Interviewer: The target is a DUF1840 domain-containing protein from Legionellaceae, with this sequence: MITFSCDAYENISYFNDVAKSLLSLMGHSGAVPGALTAEEVSEALSNLQQGLGRDKTNSAQKDTDDEEPQISLRKRAVPLISMLEAAVKKKCDVMWS

The starting minibinder is: QQQQQQSSSSTSTIARILKNLQLMAPKIKELTDEVKKNGGSPEALKEIAYLKKTYAKLVAKLAAALQ

Designer: All the structures and binding outcomes we discuss are computed, and none is measured.

Interviewer: What do S8P, L51Q and K61N do to the starting binder?

Designer: The modelled interaction gets stronger, so this mutant becomes the incumbent. On binder helix 2, K61 forms salt bridges with target E39 and D93, whereas the shorter, neutral N61 hydrogen-bonds to D93. Binder Q51 only grazes target A31, where leucine packed, and P8, in a loop, brushes target D7. Hydrogen bonds also appear from binder N20, E47 and Y50 to target G34, S29 and E40, respectively. These may outweigh the lost contacts, though no single mutation can take the credit.

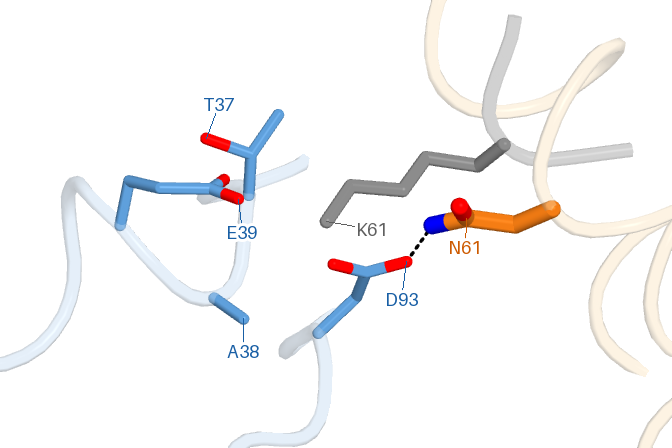
Binder K61N beside target T37, E39 and D93, with the old side chain gray, the new one orange and target residues blue. Each close-up shows one of several predicted models, with close polar atoms joined by dashes; a bond that most other predictions lack is treated as absent in the text.

Interviewer: What about adding N20F and Y55H?

Designer: Computed binding goes down. N20, on binder helix 1, hydrogen-bonds to the backbone of target G34 and W96. Phenylalanine cannot, and instead lies across those residues and target P33, A35 and M95. Binder I17 and M24 lose their packing, while position 55 makes no lasting contact either way. Either mutation could be responsible.

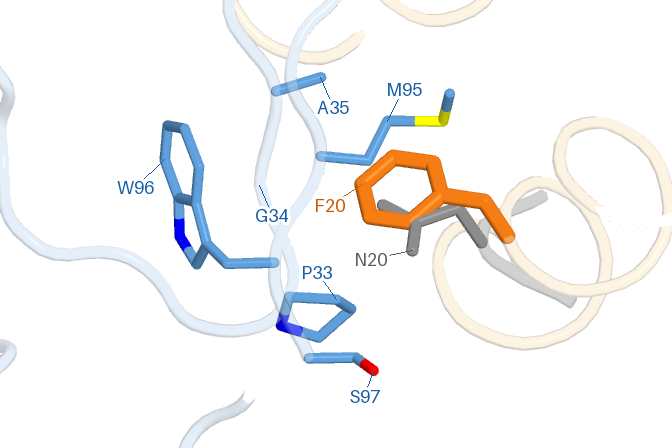
Binder N20F with target P33, G34, A35, M95 and W96.

Interviewer: How does the incumbent respond to P8I, R16Q and E47L?

Designer: The modelled interaction gets much weaker. R16, on binder helix 1, forms a salt bridge with target D7, hydrogen-bonds to S5 and rests against C6 and M95. Glutamine lacks its charge and reach, and leucine cannot make binder E47's hydrogen bond to target S29. These explanations are inferences, since the mutant has no reliable predicted placement.

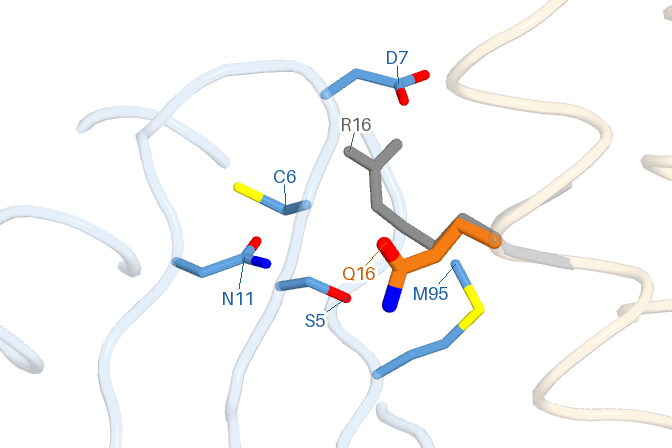
Binder R16Q with target S5, C6, D7 and M95.

Interviewer: And R16N, I17M and K57R?

Designer: The calculation strongly disfavors them and leaves the binding geometry uncertain. Asparagine at binder 16 would give up the salt bridge to target D7. The other mutations may disturb binder I17's packing against target M95 and binder K57's pairing with target E39, although arginine keeps the charge.

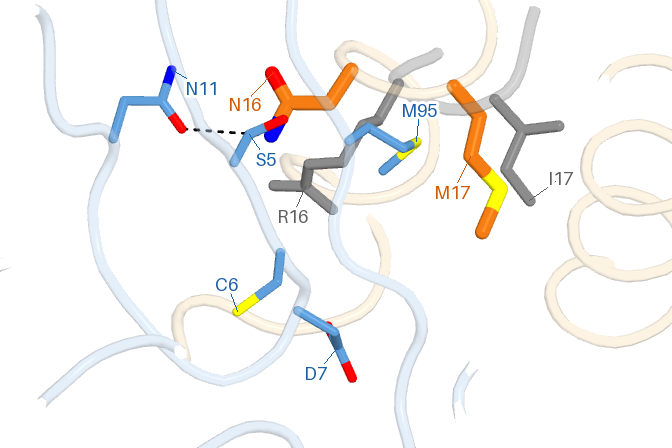
Binder R16N and I17M with target S5, D7 and M95.

Interviewer: Suppose I17M comes with L58F instead.

Designer: Computed binding drops sharply. In the incumbent, binder I17 and L58 meet target M95 from different helices. A flexible methionine and a bulky ring may fit that shared space poorly, but there is no dependable structure to confirm it.

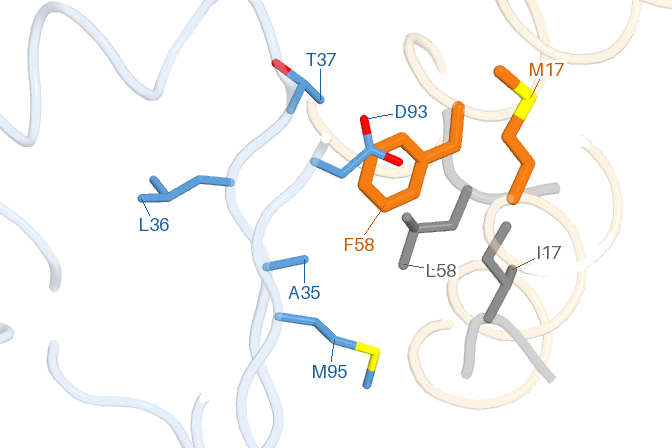
Binder L58F and I17M with target A35, D93 and M95.

Interviewer: What happens with R16K, E47F and N61Y?

Designer: The modelled interaction weakens greatly, with no trustworthy arrangement of the chains. Lysine retains the positive charge but lacks arginine's flat, hydrogen-bonding guanidinium group. Aromatic rings also replace the binder's polar links to target S29 and D93, so this does not isolate lysine's effect.

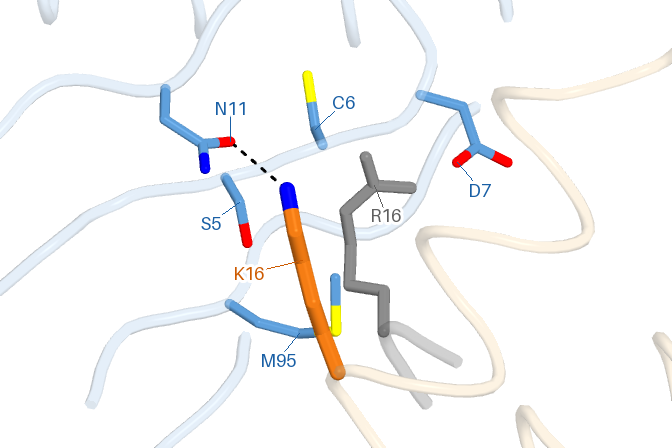
Binder R16K with target S5, C6, D7 and M95.

Interviewer: And P8T, R16H and Q51M?

Designer: This mutant is heavily disfavored by the calculation and cannot be placed reliably. Binder P8 and Q51 only skim the target, which makes R16H the likelier cause. Histidine is shorter and mostly neutral, a poor substitute opposite target D7.

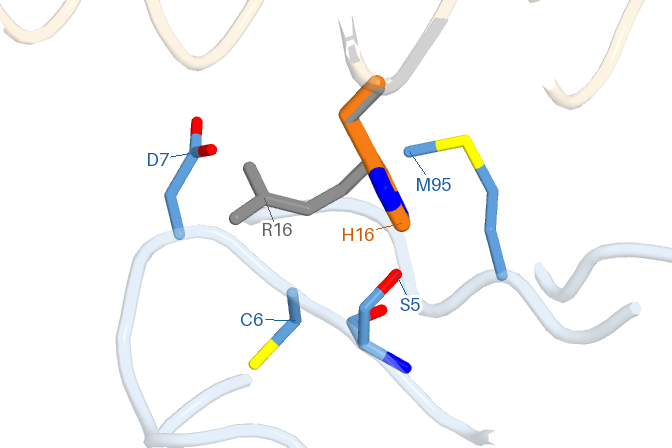
Binder R16H with target S5, C6, D7 and M95.

Interviewer: How do P8H, Y50R and N61K fare?

Designer: Computed binding goes down. Y50, on binder helix 2, packs against target H28 and E40 and hydrogen-bonds to both, as well as to the A35 backbone. Arginine merely brushes target H28 and S29. Binder K61 regains a salt bridge to target D93, apparently too little compensation, and binder H8 has no persistent contact.

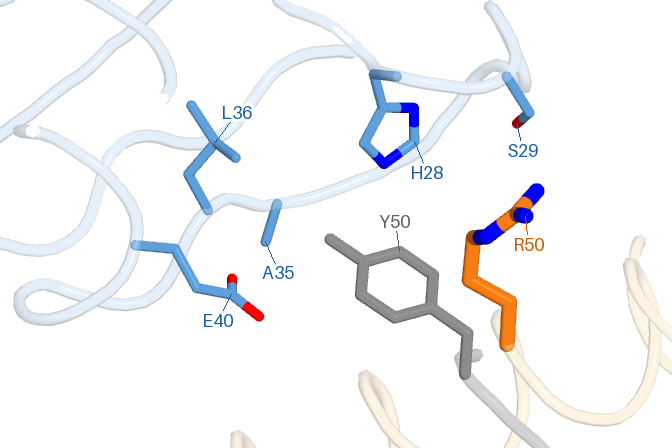
Binder Y50R with target H28, S29, A35 and E40.

Interviewer: What of L23H, K27F and Y50L?

Designer: The modelled interaction becomes far weaker, and the new contacts are uncertain. Leucine cannot supply binder Y50's hydrogen bonds. On binder helix 1, L23 rests on target P33 and K27 grazes it, so a polar histidine and a large phenylalanine may upset that patch too.

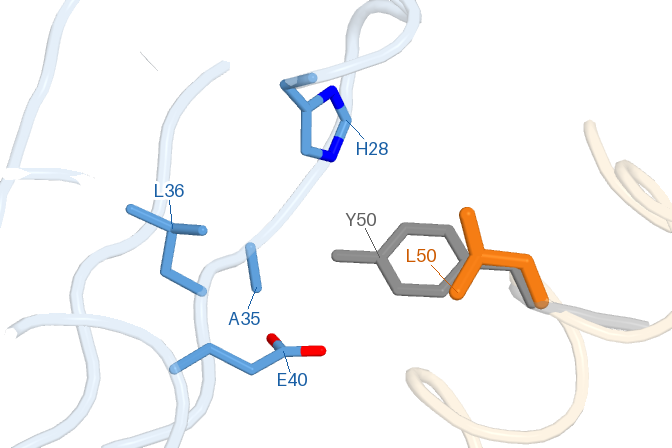
Binder Y50L with target H28, A35, L36 and E40.

Interviewer: What do P8N, T13H and L23Y give?

Designer: A large fall in computed binding, without a credible docked structure. T13, on binder helix 1, hydrogen-bonds to target D7, and histidine may not reproduce that geometry. Tyrosine at binder 23 may also fit less well than leucine against target P33.

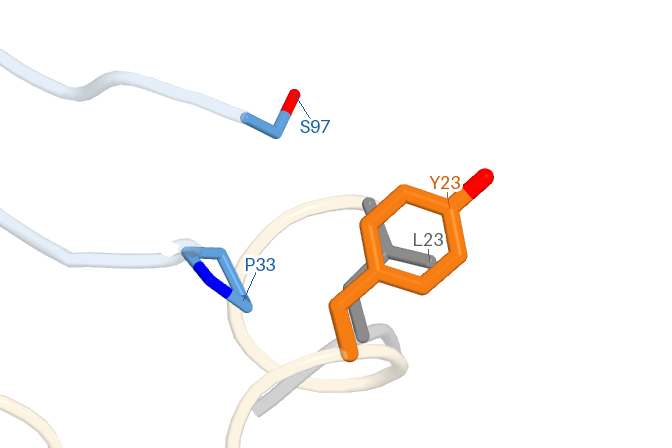
Binder L23Y with target P33 and S97.

Interviewer: And Q1S with I14A?

Designer: The calculation favors this mutant, making it the incumbent. Neither position, at the binder's N-terminus or in helix 1, steadily touches the target before or after. Binder Y50 even loses its hydrogen bond to target H28. The contacts do not explain the gain.

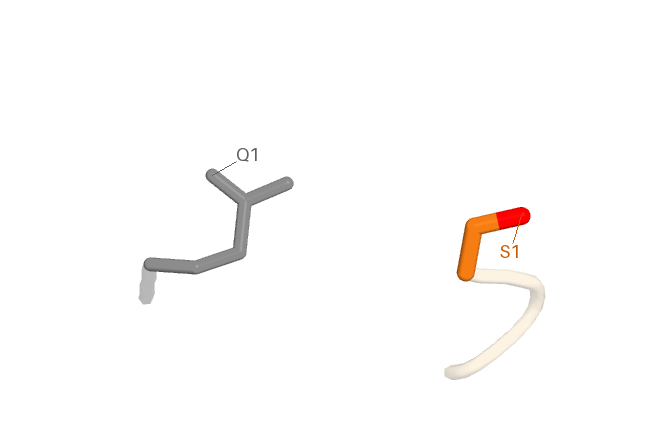
Binder Q1S, with no target residue near enough to draw.

Interviewer: From there, what do L23V and E47P do?

Designer: Computed binding goes down steeply, leaving no convincing placement. Valine has less reach than leucine toward target P33. Proline removes the side chain that bonds to target S29 and may distort binder helix 2.

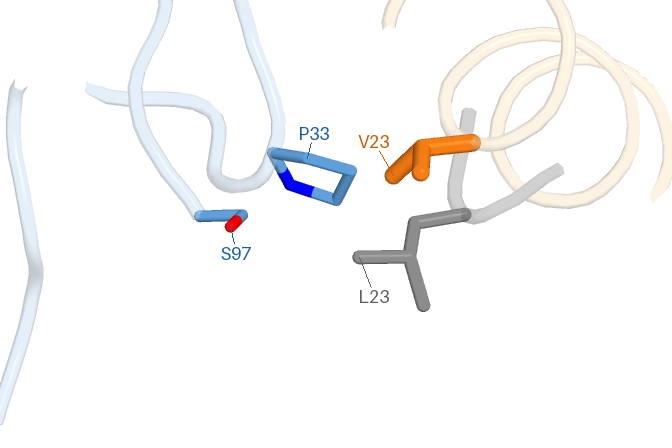
Binder L23V with target P33 and S97.

Interviewer: How about N20L, E47Q and N61Y?

Designer: They are strongly disfavored by the calculation. Leucine cannot keep binder N20's hydrogen bond to the target W96 backbone, and tyrosine may be too large beside target D93. Glutamine could in principle still bond to target S29, but the complex is too uncertain to tell.

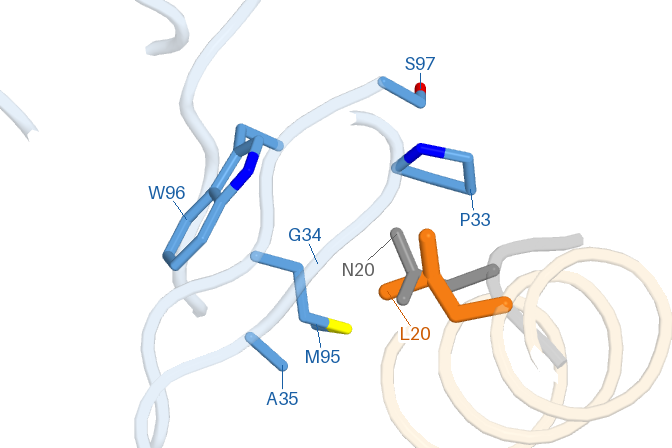
Binder N20L with target P33, G34, M95 and W96.

Interviewer: What follows from R16W, T54I and L58Y?

Designer: The modelled interaction gets much weaker, and the binder sits differently. Its W16 lies against target T3, S5 and M95 through S97, without the D7 salt bridge. Binder 54 moves from target A35 to P33 and G34. Binder 58 leaves target A35 and D93 and hydrogen-bonds to the G34 and W96 backbone. New contacts need not repay those they displace.

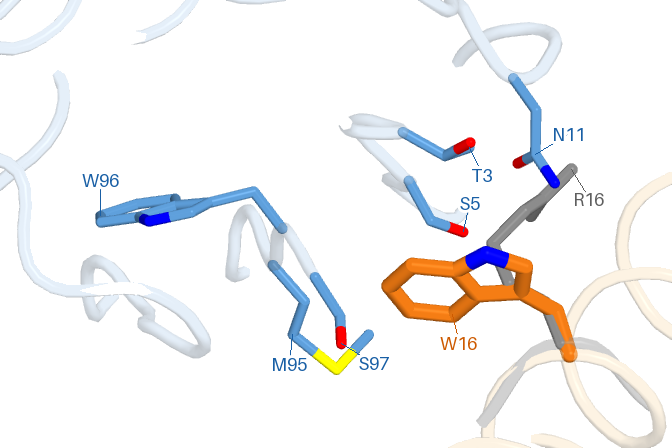
Binder R16W with target T3, S5, M95, W96 and S97.

Interviewer: What about N20F, M24F and A49D?

Designer: Computed binding goes up, and this becomes the incumbent. Binder F20 trades the hydrogen bond to target W96 for packing across P33, G34 and A35, while still touching M95. Binder F24 keeps methionine's contact with target P33, which binder K27 now meets and L23 leaves. Binder D49 has no stable contact. N20F was disfavored alongside Y55H, so context matters. Perhaps the two rings, a helical turn apart, cover this largely nonpolar surface well together.

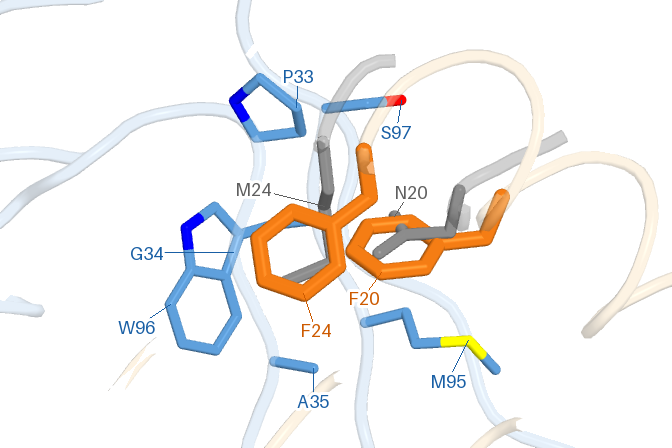
Binder N20F and M24F with target P33, G34, A35 and M95.

Interviewer: And adding K27R and A44V?

Designer: The calculation disfavors that by a wide margin. Binder R27 only grazes target V32 and P33, and position 44 stays out of steady contact. Binder F20 shifts off target P33 and G34 toward W96, while binder T13 loses its packing against target D7. That rearrangement may account for the loss.

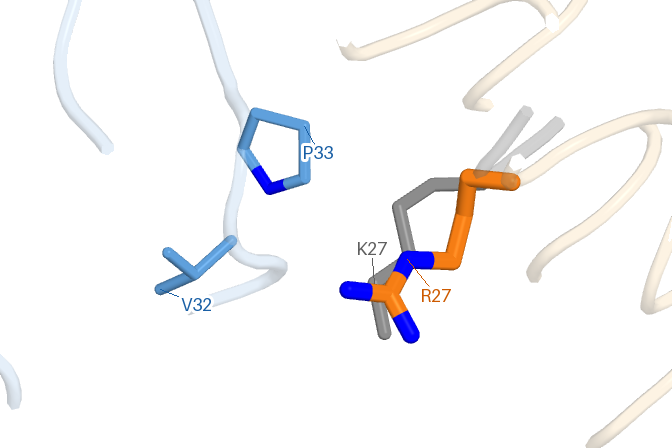
Binder K27R with target V32 and P33.

Interviewer: What if K27R comes with K36R and N61K?

Designer: The modelled interaction is again far weaker. Here binder R27 keeps the packing against target P33, binder K61 forms salt bridges with target E39 and D93, and binder 36 remains off the interface. Yet binder F20 leaves target P33, G34 and A35 for W96 and S97. Both K27R mutants displace that ring, which suggests a shared cause without proving one.

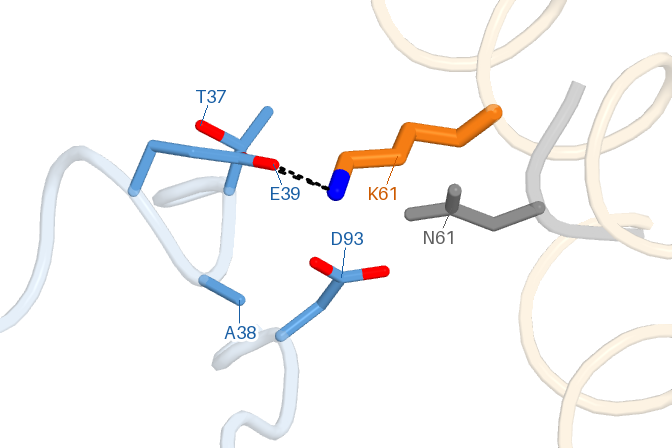
Binder N61K with target T37, E39 and D93.

Interviewer: Which design comes out best overall?

Designer: The incumbent carrying Q1S, S8P, I14A, N20F, M24F, A49D, L51Q and K61N. Its computed binding is far stronger than the starting binder's, and its interface is confidently predicted. Its sequence is: SQQQQQSPSSTSTAARILKFLQLFAPKIKELTDEVKKNGGSPEALKEIDYQKKTYAKLVANLAAALQ

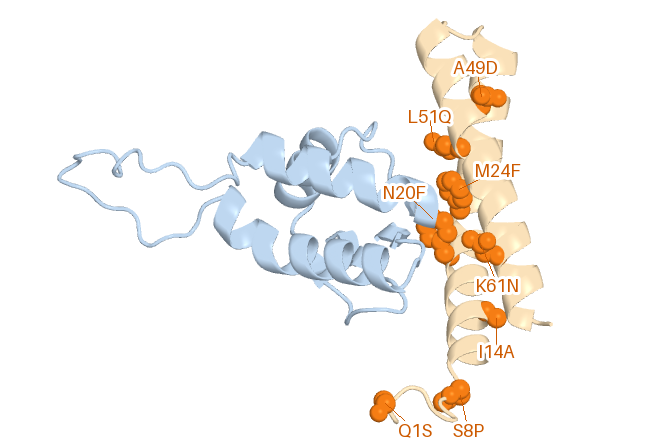
The whole final complex, with the target pale blue, the binder pale orange and side chains that differ from the start as orange spheres.

Interviewer: What does this target want from a binder?

Designer: The predictions favor nonpolar packing flanked by specific polar contacts. On binder helix 1, that means a small hydroxyl-bearing threonine at 13 and arginine at 16 for target D7. It also means phenylalanines at 20 and 24, with lysine at 27, around target P33, with the ring at 20 extending over G34, A35 and M95.

On binder helix 2, they favor glutamate at 47 to hydrogen-bond with target S29, tyrosine at 50 against target H28 and E40, and lysine at 57 to pair with target E39. Binder T54 and L58 provide modestly sized packing groups, and a neutral asparagine at 61 bonds to target D93.

The calculation disfavors every mutant that replaces binder R16, K27, E47 or Y50, changes L23, puts a ring at 58, or swaps N61 for lysine or tyrosine. Those are the changes to avoid, bearing in mind that each comes with other mutations and its individual cost remains an inference.